F70 is the lone aromatic residue in a highly charged, mostly helical site on the target, glutamyl-tRNA amidotransferase. All structures and effects on binding here are computed predictions, presumably reasonable but never measured.

Target sequence: MSLSETITSDLKDAMRAKDSLKLAVLRSLKTAITNTTIEKCGAEGQLDAGAEIGVVRTAIKQRQDSIEKFEEGGRNDLAENEKKEVTILEAYLPAALSEEEISQLIDEAINESGATSRKEMGQVMKILQQKTEGRADNKTLSSGVMQRLS

Starting design, an 80-residue minibinder: SRAAQRRRNRKIAPELLPALAWQEADYNGSRADYLRAKRAHEDGEPGAQSRENVDFMKSYAQKLGQGVREVQALIARLRQ

Computed backbone of the complex, before any changes:
Amino acid sequence: MSLSETITSDLKDAMRAKDSLKLAVLRSLKTAITNTTIEKCGAEGQLDAGAEIGVVRTAIKQRQDSIEKFEEGGRNDLAENEKKEVTILEAYLPAALSEEEISQLIDEAINESGATSRKEMGQVMKILQQKTEGRADNKTLSSGVMQRLS
Amino acid sequence: SRAAQRRRNRKIAPELLPALAWQEADYNGSRADYLRAKRAHEDGEPGAQSRENVDFMKSYAQKLGQGVREVQALIARLRQ
């Protein structure tokens, strides 16, 4: 079942349960996926799974930026609501890789690339992005690679 | 000082515009969904939302509209 199909099903469930918070998140996400699909693929197209995950990550980042600004503006109540929405959005990301899984994939990528120094960081990161498929933060990956390469 | 605080506030205010834009989109989408559900219920379509759920969707859209006004008010206060 695609992410879009899951969201549509969960939206119906949220309406029946009168879950206002989940409705806000899912409605926003469905709209963003629909708009991105039309923009990139036309009205009859479909986003691939990676692009759908990208829409979710963008939605999270937008709310994280707003949380920071709401707090700076003295509206912690608005920031709190946005934080709850981020938590719900995070459930639509694929399962995060564990530290152990990330460590293994970093070692594999270094071995496959043959990299021995930080000059070859770009090669390692390309392989890692394919292996992780969006399930790890790029800063975490780059830090791990830098720790292993001198 | 009051001058330093006004300068910080005026820098923060435009940075809230993306949050406002997306909340406006959520409000507009929720209102559109309510109107579709209301029409489907009135037309007796199979699988239409119950009257109780249509009423909830209306109240929900109104709540989102109030949220938009709160963000607008915050932006206005920060620009003073």

## Mutant 1

Q: How does G29Q+D33Y, in binder helix 1, affect affinity?

A: Predicted affinity decreases. Neither the start nor this mutant docks reliably, so contacts cannot say why.

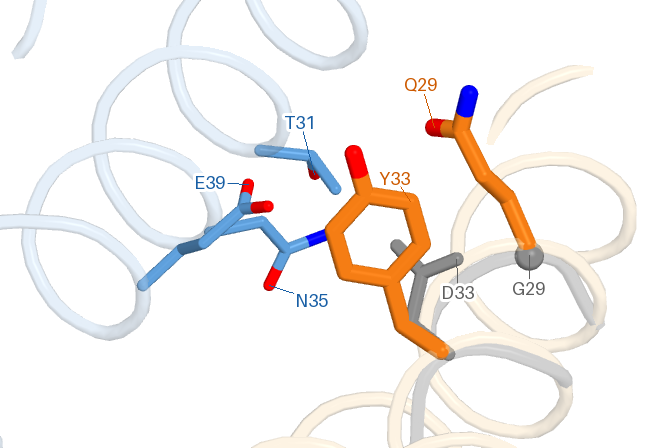
G29Q+D33Y near target T31, N35 and E39, with the old binder overlaid on the new pose (old side chains gray, new orange, target residues blue). Only one of the repeated predictions is pictured each time, with dashes for its possible hydrogen bonds; some don't hold up in repeat predictions, and the text doesn't count them.

## Mutant 2

Q: Is D33A+L78M, one mutation per helix, worse at binding than the start?

A: Yes, it is predicted to be worse. The pose remains uncertain, and neither mutation can be blamed alone.

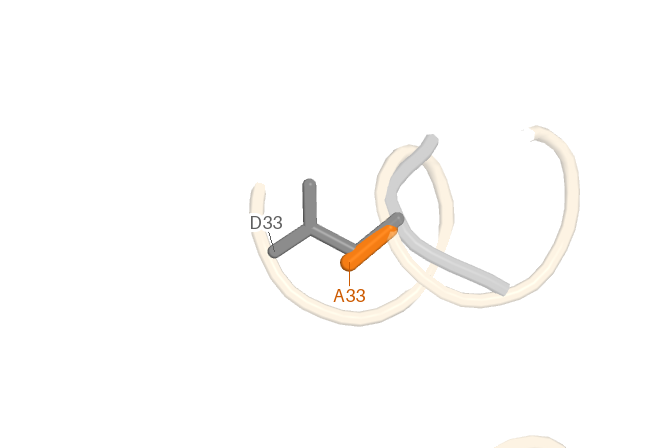
D33A, with the old binder overlaid on the new pose and no target residue close enough to draw.

## Mutant 3

Q: Would I12H+F56G, in helices 1 and 2 respectively, make a stronger or weaker candidate?

A: Weaker, the prediction suggests. Two hydrophobic side chains go, but no dependable pose shows what they touch.

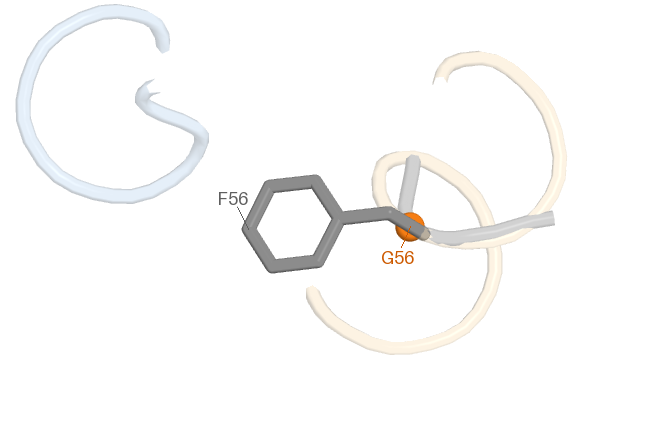
F56G, with the old binder overlaid on the new pose and no target residue within drawing range.

## Mutant 4

Q: True or false: F56E binds less tightly than the start.

A: True, as modelled. A negative charge replaces an aromatic ring, though the docking is too uncertain to interpret.

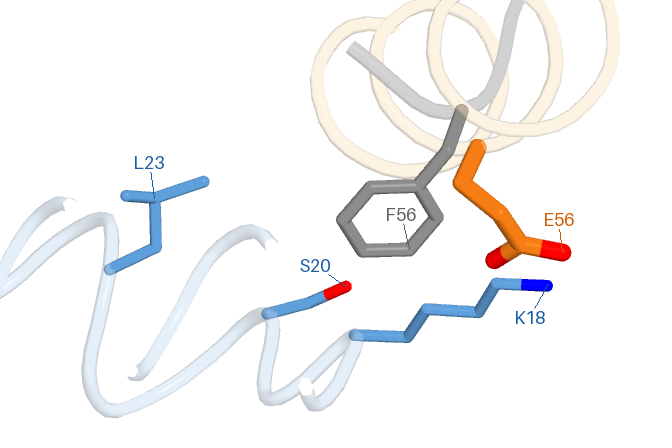
F56E beside target K18, S20 and L23.

## Mutant 5

Q: True or false: with I12K, the binder no longer binds as well.

A: True, it is expected to bind less well. A hydrophobic position turns positive, again without trustworthy contacts.

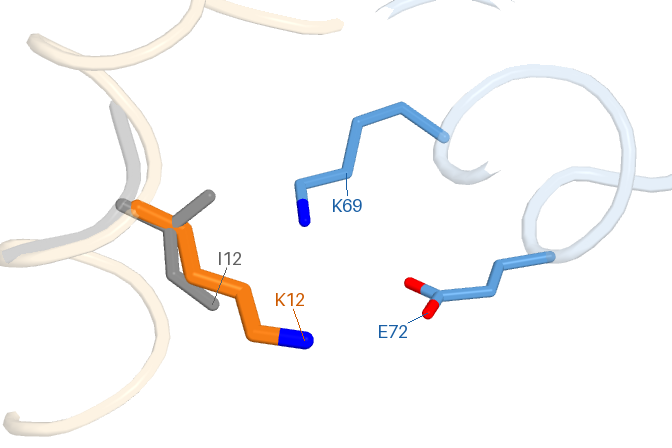
I12K near target K69 and E72, with the old binder overlaid on the new pose.

## Mutant 6

Q: What does F56H do to affinity?

A: Computed affinity decreases. Histidine offers a smaller, more polar ring, but its placement is unresolved.

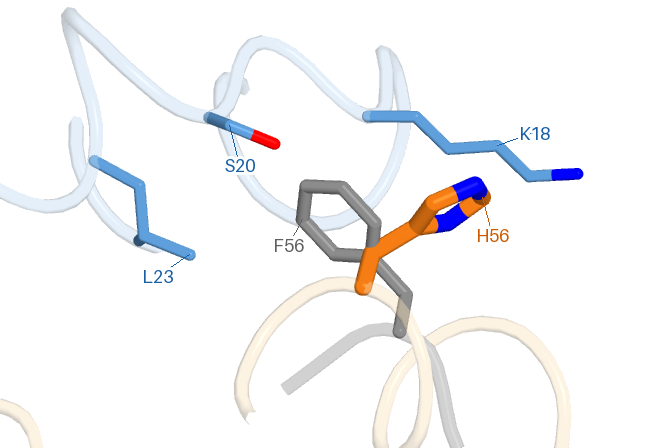
F56H beside target K18, S20 and L23.

## Mutant 7

Q: Is E15R, in helix 1, worse at binding than the start?

A: Yes, by prediction. Reversing this charge leaves the binder without a settled pose.

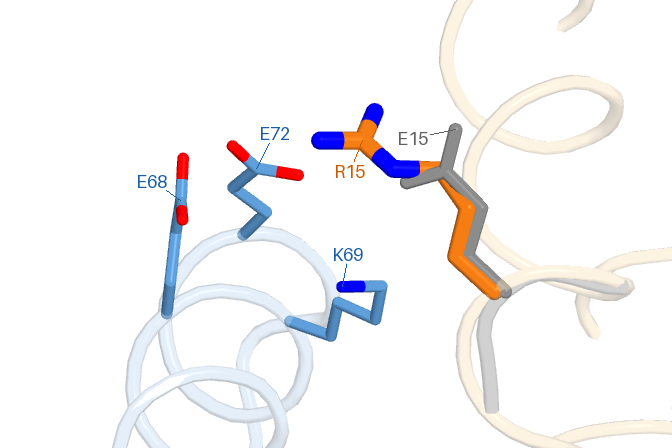
E15R near target E68, K69 and E72.

## Mutant 8

Q: Would E15N make a stronger or weaker candidate?

A: Weaker, as modelled. Removing the charge yields no reliable pose either, and the start remains the best design so far.

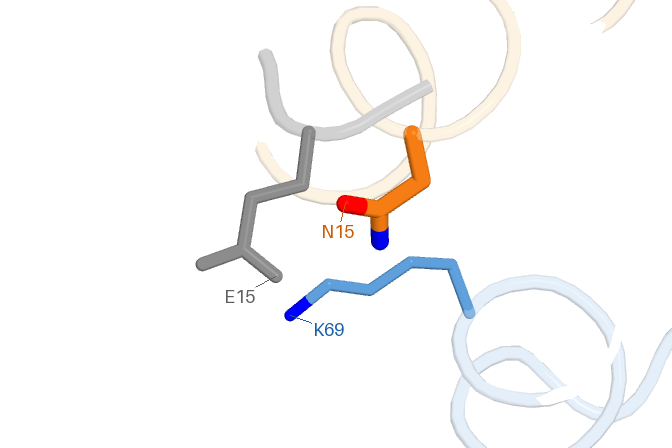
E15N near target K69.

## Mutant 9

Q: True or false: A19I+W22R, in helix 1, binds less tightly than the start.

A: False; it is predicted to bind far more tightly, and both mutations carry forward. A well-defined pose now appears. Binder I19 rests against target S66, K69 and F70. Binder R22 hydrogen-bonds to target S66 and forms a salt bridge with E82, despite the target's positive R63 nearby. Isoleucine plausibly covers nonpolar surface that alanine cannot reach, while arginine suits the polar patch alongside. Their separate contributions are unknown.

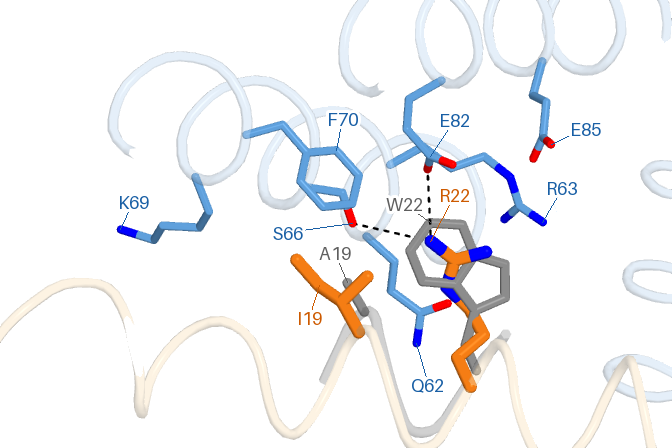
A19I+W22R among target R63, S66, K69, F70 and E82.

## Mutant 10

Q: True or false: with L16Y+F56Y, one mutation per helix, binding falls short of the best design so far.

A: True, predicted binding is far weaker. Binder Y16 keeps leucine's contacts with target K69 and F70 and adds a hydrogen bond to the K69 backbone. However, binder F56 lies against target M15, K18, S20 and L23, whereas Y56 retains only K18. The hydroxyl may fit that patch poorly, but either mutation could be responsible, and hydrogen bonds to target K18 and R27 vanish elsewhere.

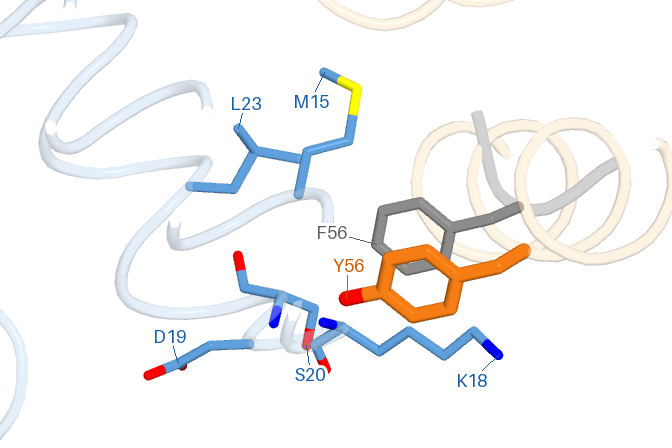
F56Y among target M15, K18, S20 and L23.

## Mutant 11

Q: How does E15Q+S30E, in helix 1, affect affinity?

A: Predicted affinity drops sharply. Binder position 15 trades its salt bridge with target K69 for a hydrogen bond. Binder S30 only grazes target R27; E30 forms a salt bridge with it, but binder G29 loses its backbone hydrogen bond to that arginine. The new ion pair apparently fails to compensate for these losses.

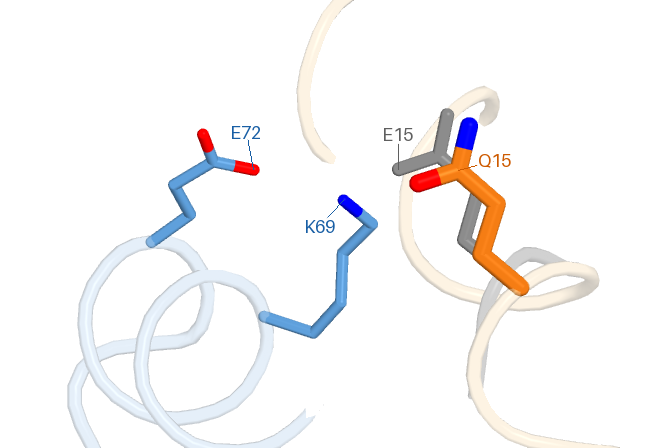
E15Q near target K69 and E72.

## Mutant 12

Q: Is I19F worse at binding than the best design so far?

A: Yes, it is computed to be far worse. The ring still touches target F70 and reaches E82, but gives up S66 and K69. Binder L16, N53 and Y60 each lose a contact too, suggesting that the extra bulk disturbs how both helices sit.

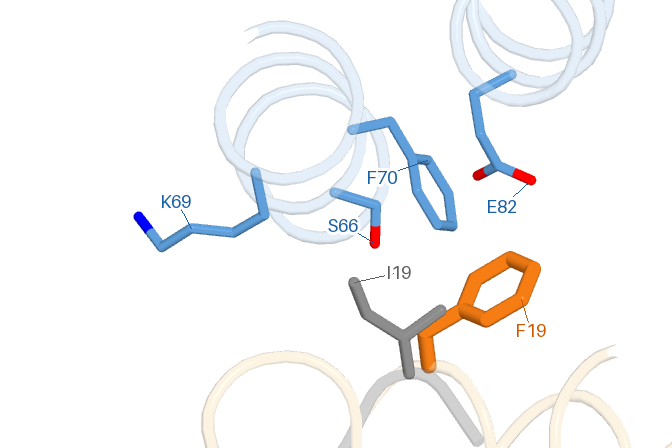
I19F among target S66, K69, F70 and E82.

## Mutant 13

Q: Would Q23Y, in helix 1, make a stronger or weaker candidate?

A: Stronger, by prediction, and it carries forward. Binder Q23 has no lasting target contact, whereas Y23 lies against target F70 and E82 and hydrogen-bonds to E82. A ring tipped with a hydroxyl seems well matched to these aromatic and acidic neighbours. Elsewhere, the binder gains packing against target R63, G73 and L78.

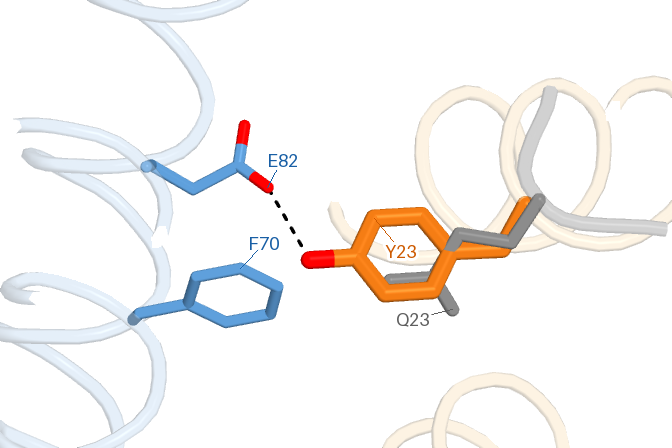
Q23Y beside target F70 and E82.

## Mutant 14

Q: True or false: E52W+F56V, in helix 2, binds less tightly than the best design so far.

A: False; modelled binding is roughly equal, and the pair is not kept. Binder W52 touches target K18, as glutamate does. Binder V56 holds target M15 and K18 but loses S20 and L23, and binder N53 loses its hydrogen bond to K18. A smaller hydrophobe at 56 seems tolerable, at least alongside W52.

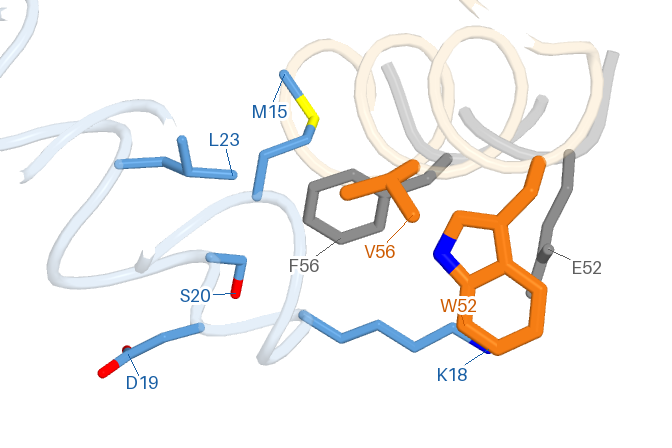
E52W+F56V near target M15, K18, S20 and L23.

## Mutant 15

Q: True or false: with I12L, the binder no longer binds as well.

A: False; it is expected to bind about as well, so I12 stays. Leucine preserves the contact with target E72 and adds K69, while binder L16 loses target K69 and binder L78 loses target G73. These small shifts may cancel.

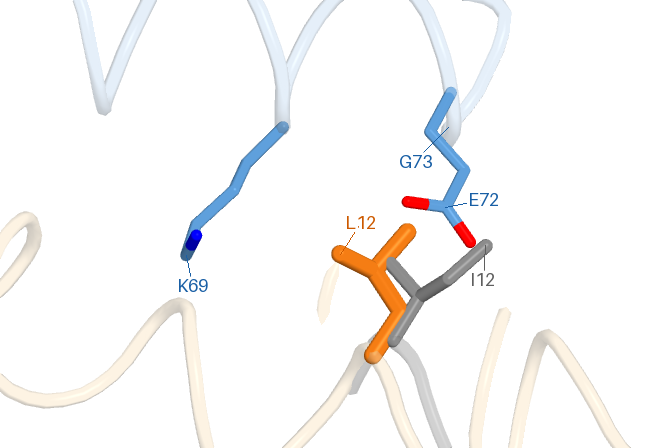
I12L near target K69, E72 and G73.

## Mutant 16

Q: What does I19S+L74W, one mutation per helix, do to affinity?

A: No discernible effect is predicted, and neither is kept. Binder S19 still touches target F70 and hydrogen-bonds to S66, but loses K69. Binder W74 keeps leucine's contacts with target F70, G73 and R75 and adds target L78. The new hydrogen bond or the larger ring may offset the lost packing.

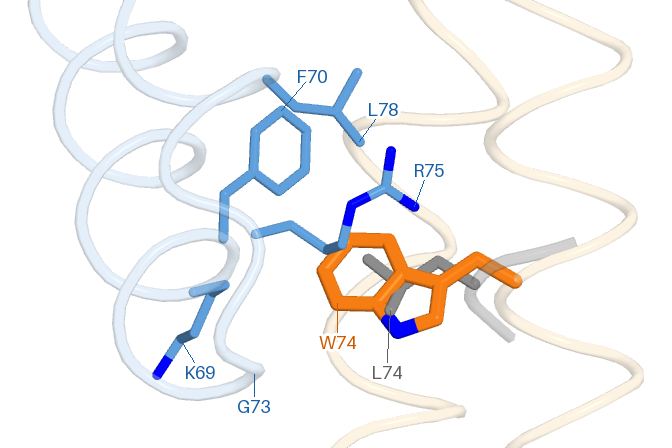
L74W among target F70, G73, R75 and L78.

## Mutant 17

Q: Is D26T+Y60F, one mutation per helix, worse at binding than the best design so far?

A: No, it is modelled as about equivalent and is not adopted. Binder D26 hydrogen-bonds to target S28, whereas T26 merely brushes A24 and S28. Binder F60 covers target S20, L23 and A24 just as tyrosine does, suggesting that the ring matters more than its hydroxyl.

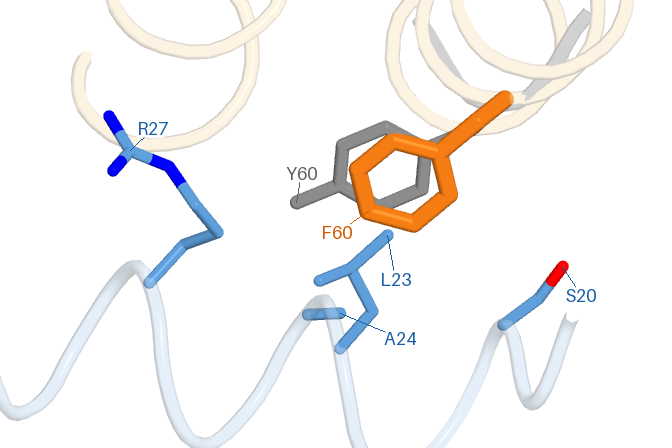
Y60F beside target S20, L23, A24 and R27.

## What the target wants

The best design overall carries A19I+W22R+Q23Y and is predicted to bind far better than the start: SRAAQRRRNRKIAPELLPILARYEADYNGSRADYLRAKRAHEDGEPGAQSRENVDFMKSYAQKLGQGVREVQALIARLRQ

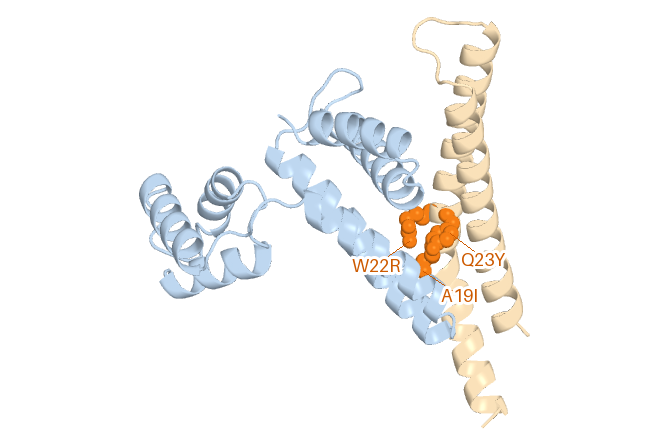
The final complex, with the target pale blue, the binder pale orange and side chains that differ from the start as orange spheres.

The predictions favor surrounding target F70 with hydrophobic side chains from both binder helices: L16, I19, Y23, V71 and L74. Tyrosine at 23 has the clearest individual support, probably because it also hydrogen-bonds to target E82. Isoleucine at 19 is favored together with arginine at 22, which engages target S66 and E82.

A second patch, around target M15, L23 and A24, takes binder F56, M57 and Y60, with some apparent freedom among nonpolar side chains. Acidic binder residues E15, D33 and E70 pair with target K69, R27 and R75, respectively.

The predictions argue against a bulky ring at binder position 19 and against the pairs L16Y+F56Y and E15Q+S30E. More tentatively, since those poses are uncertain, they disfavor lysine at 12, arginine or asparagine at 15, and glutamate or histidine at 56.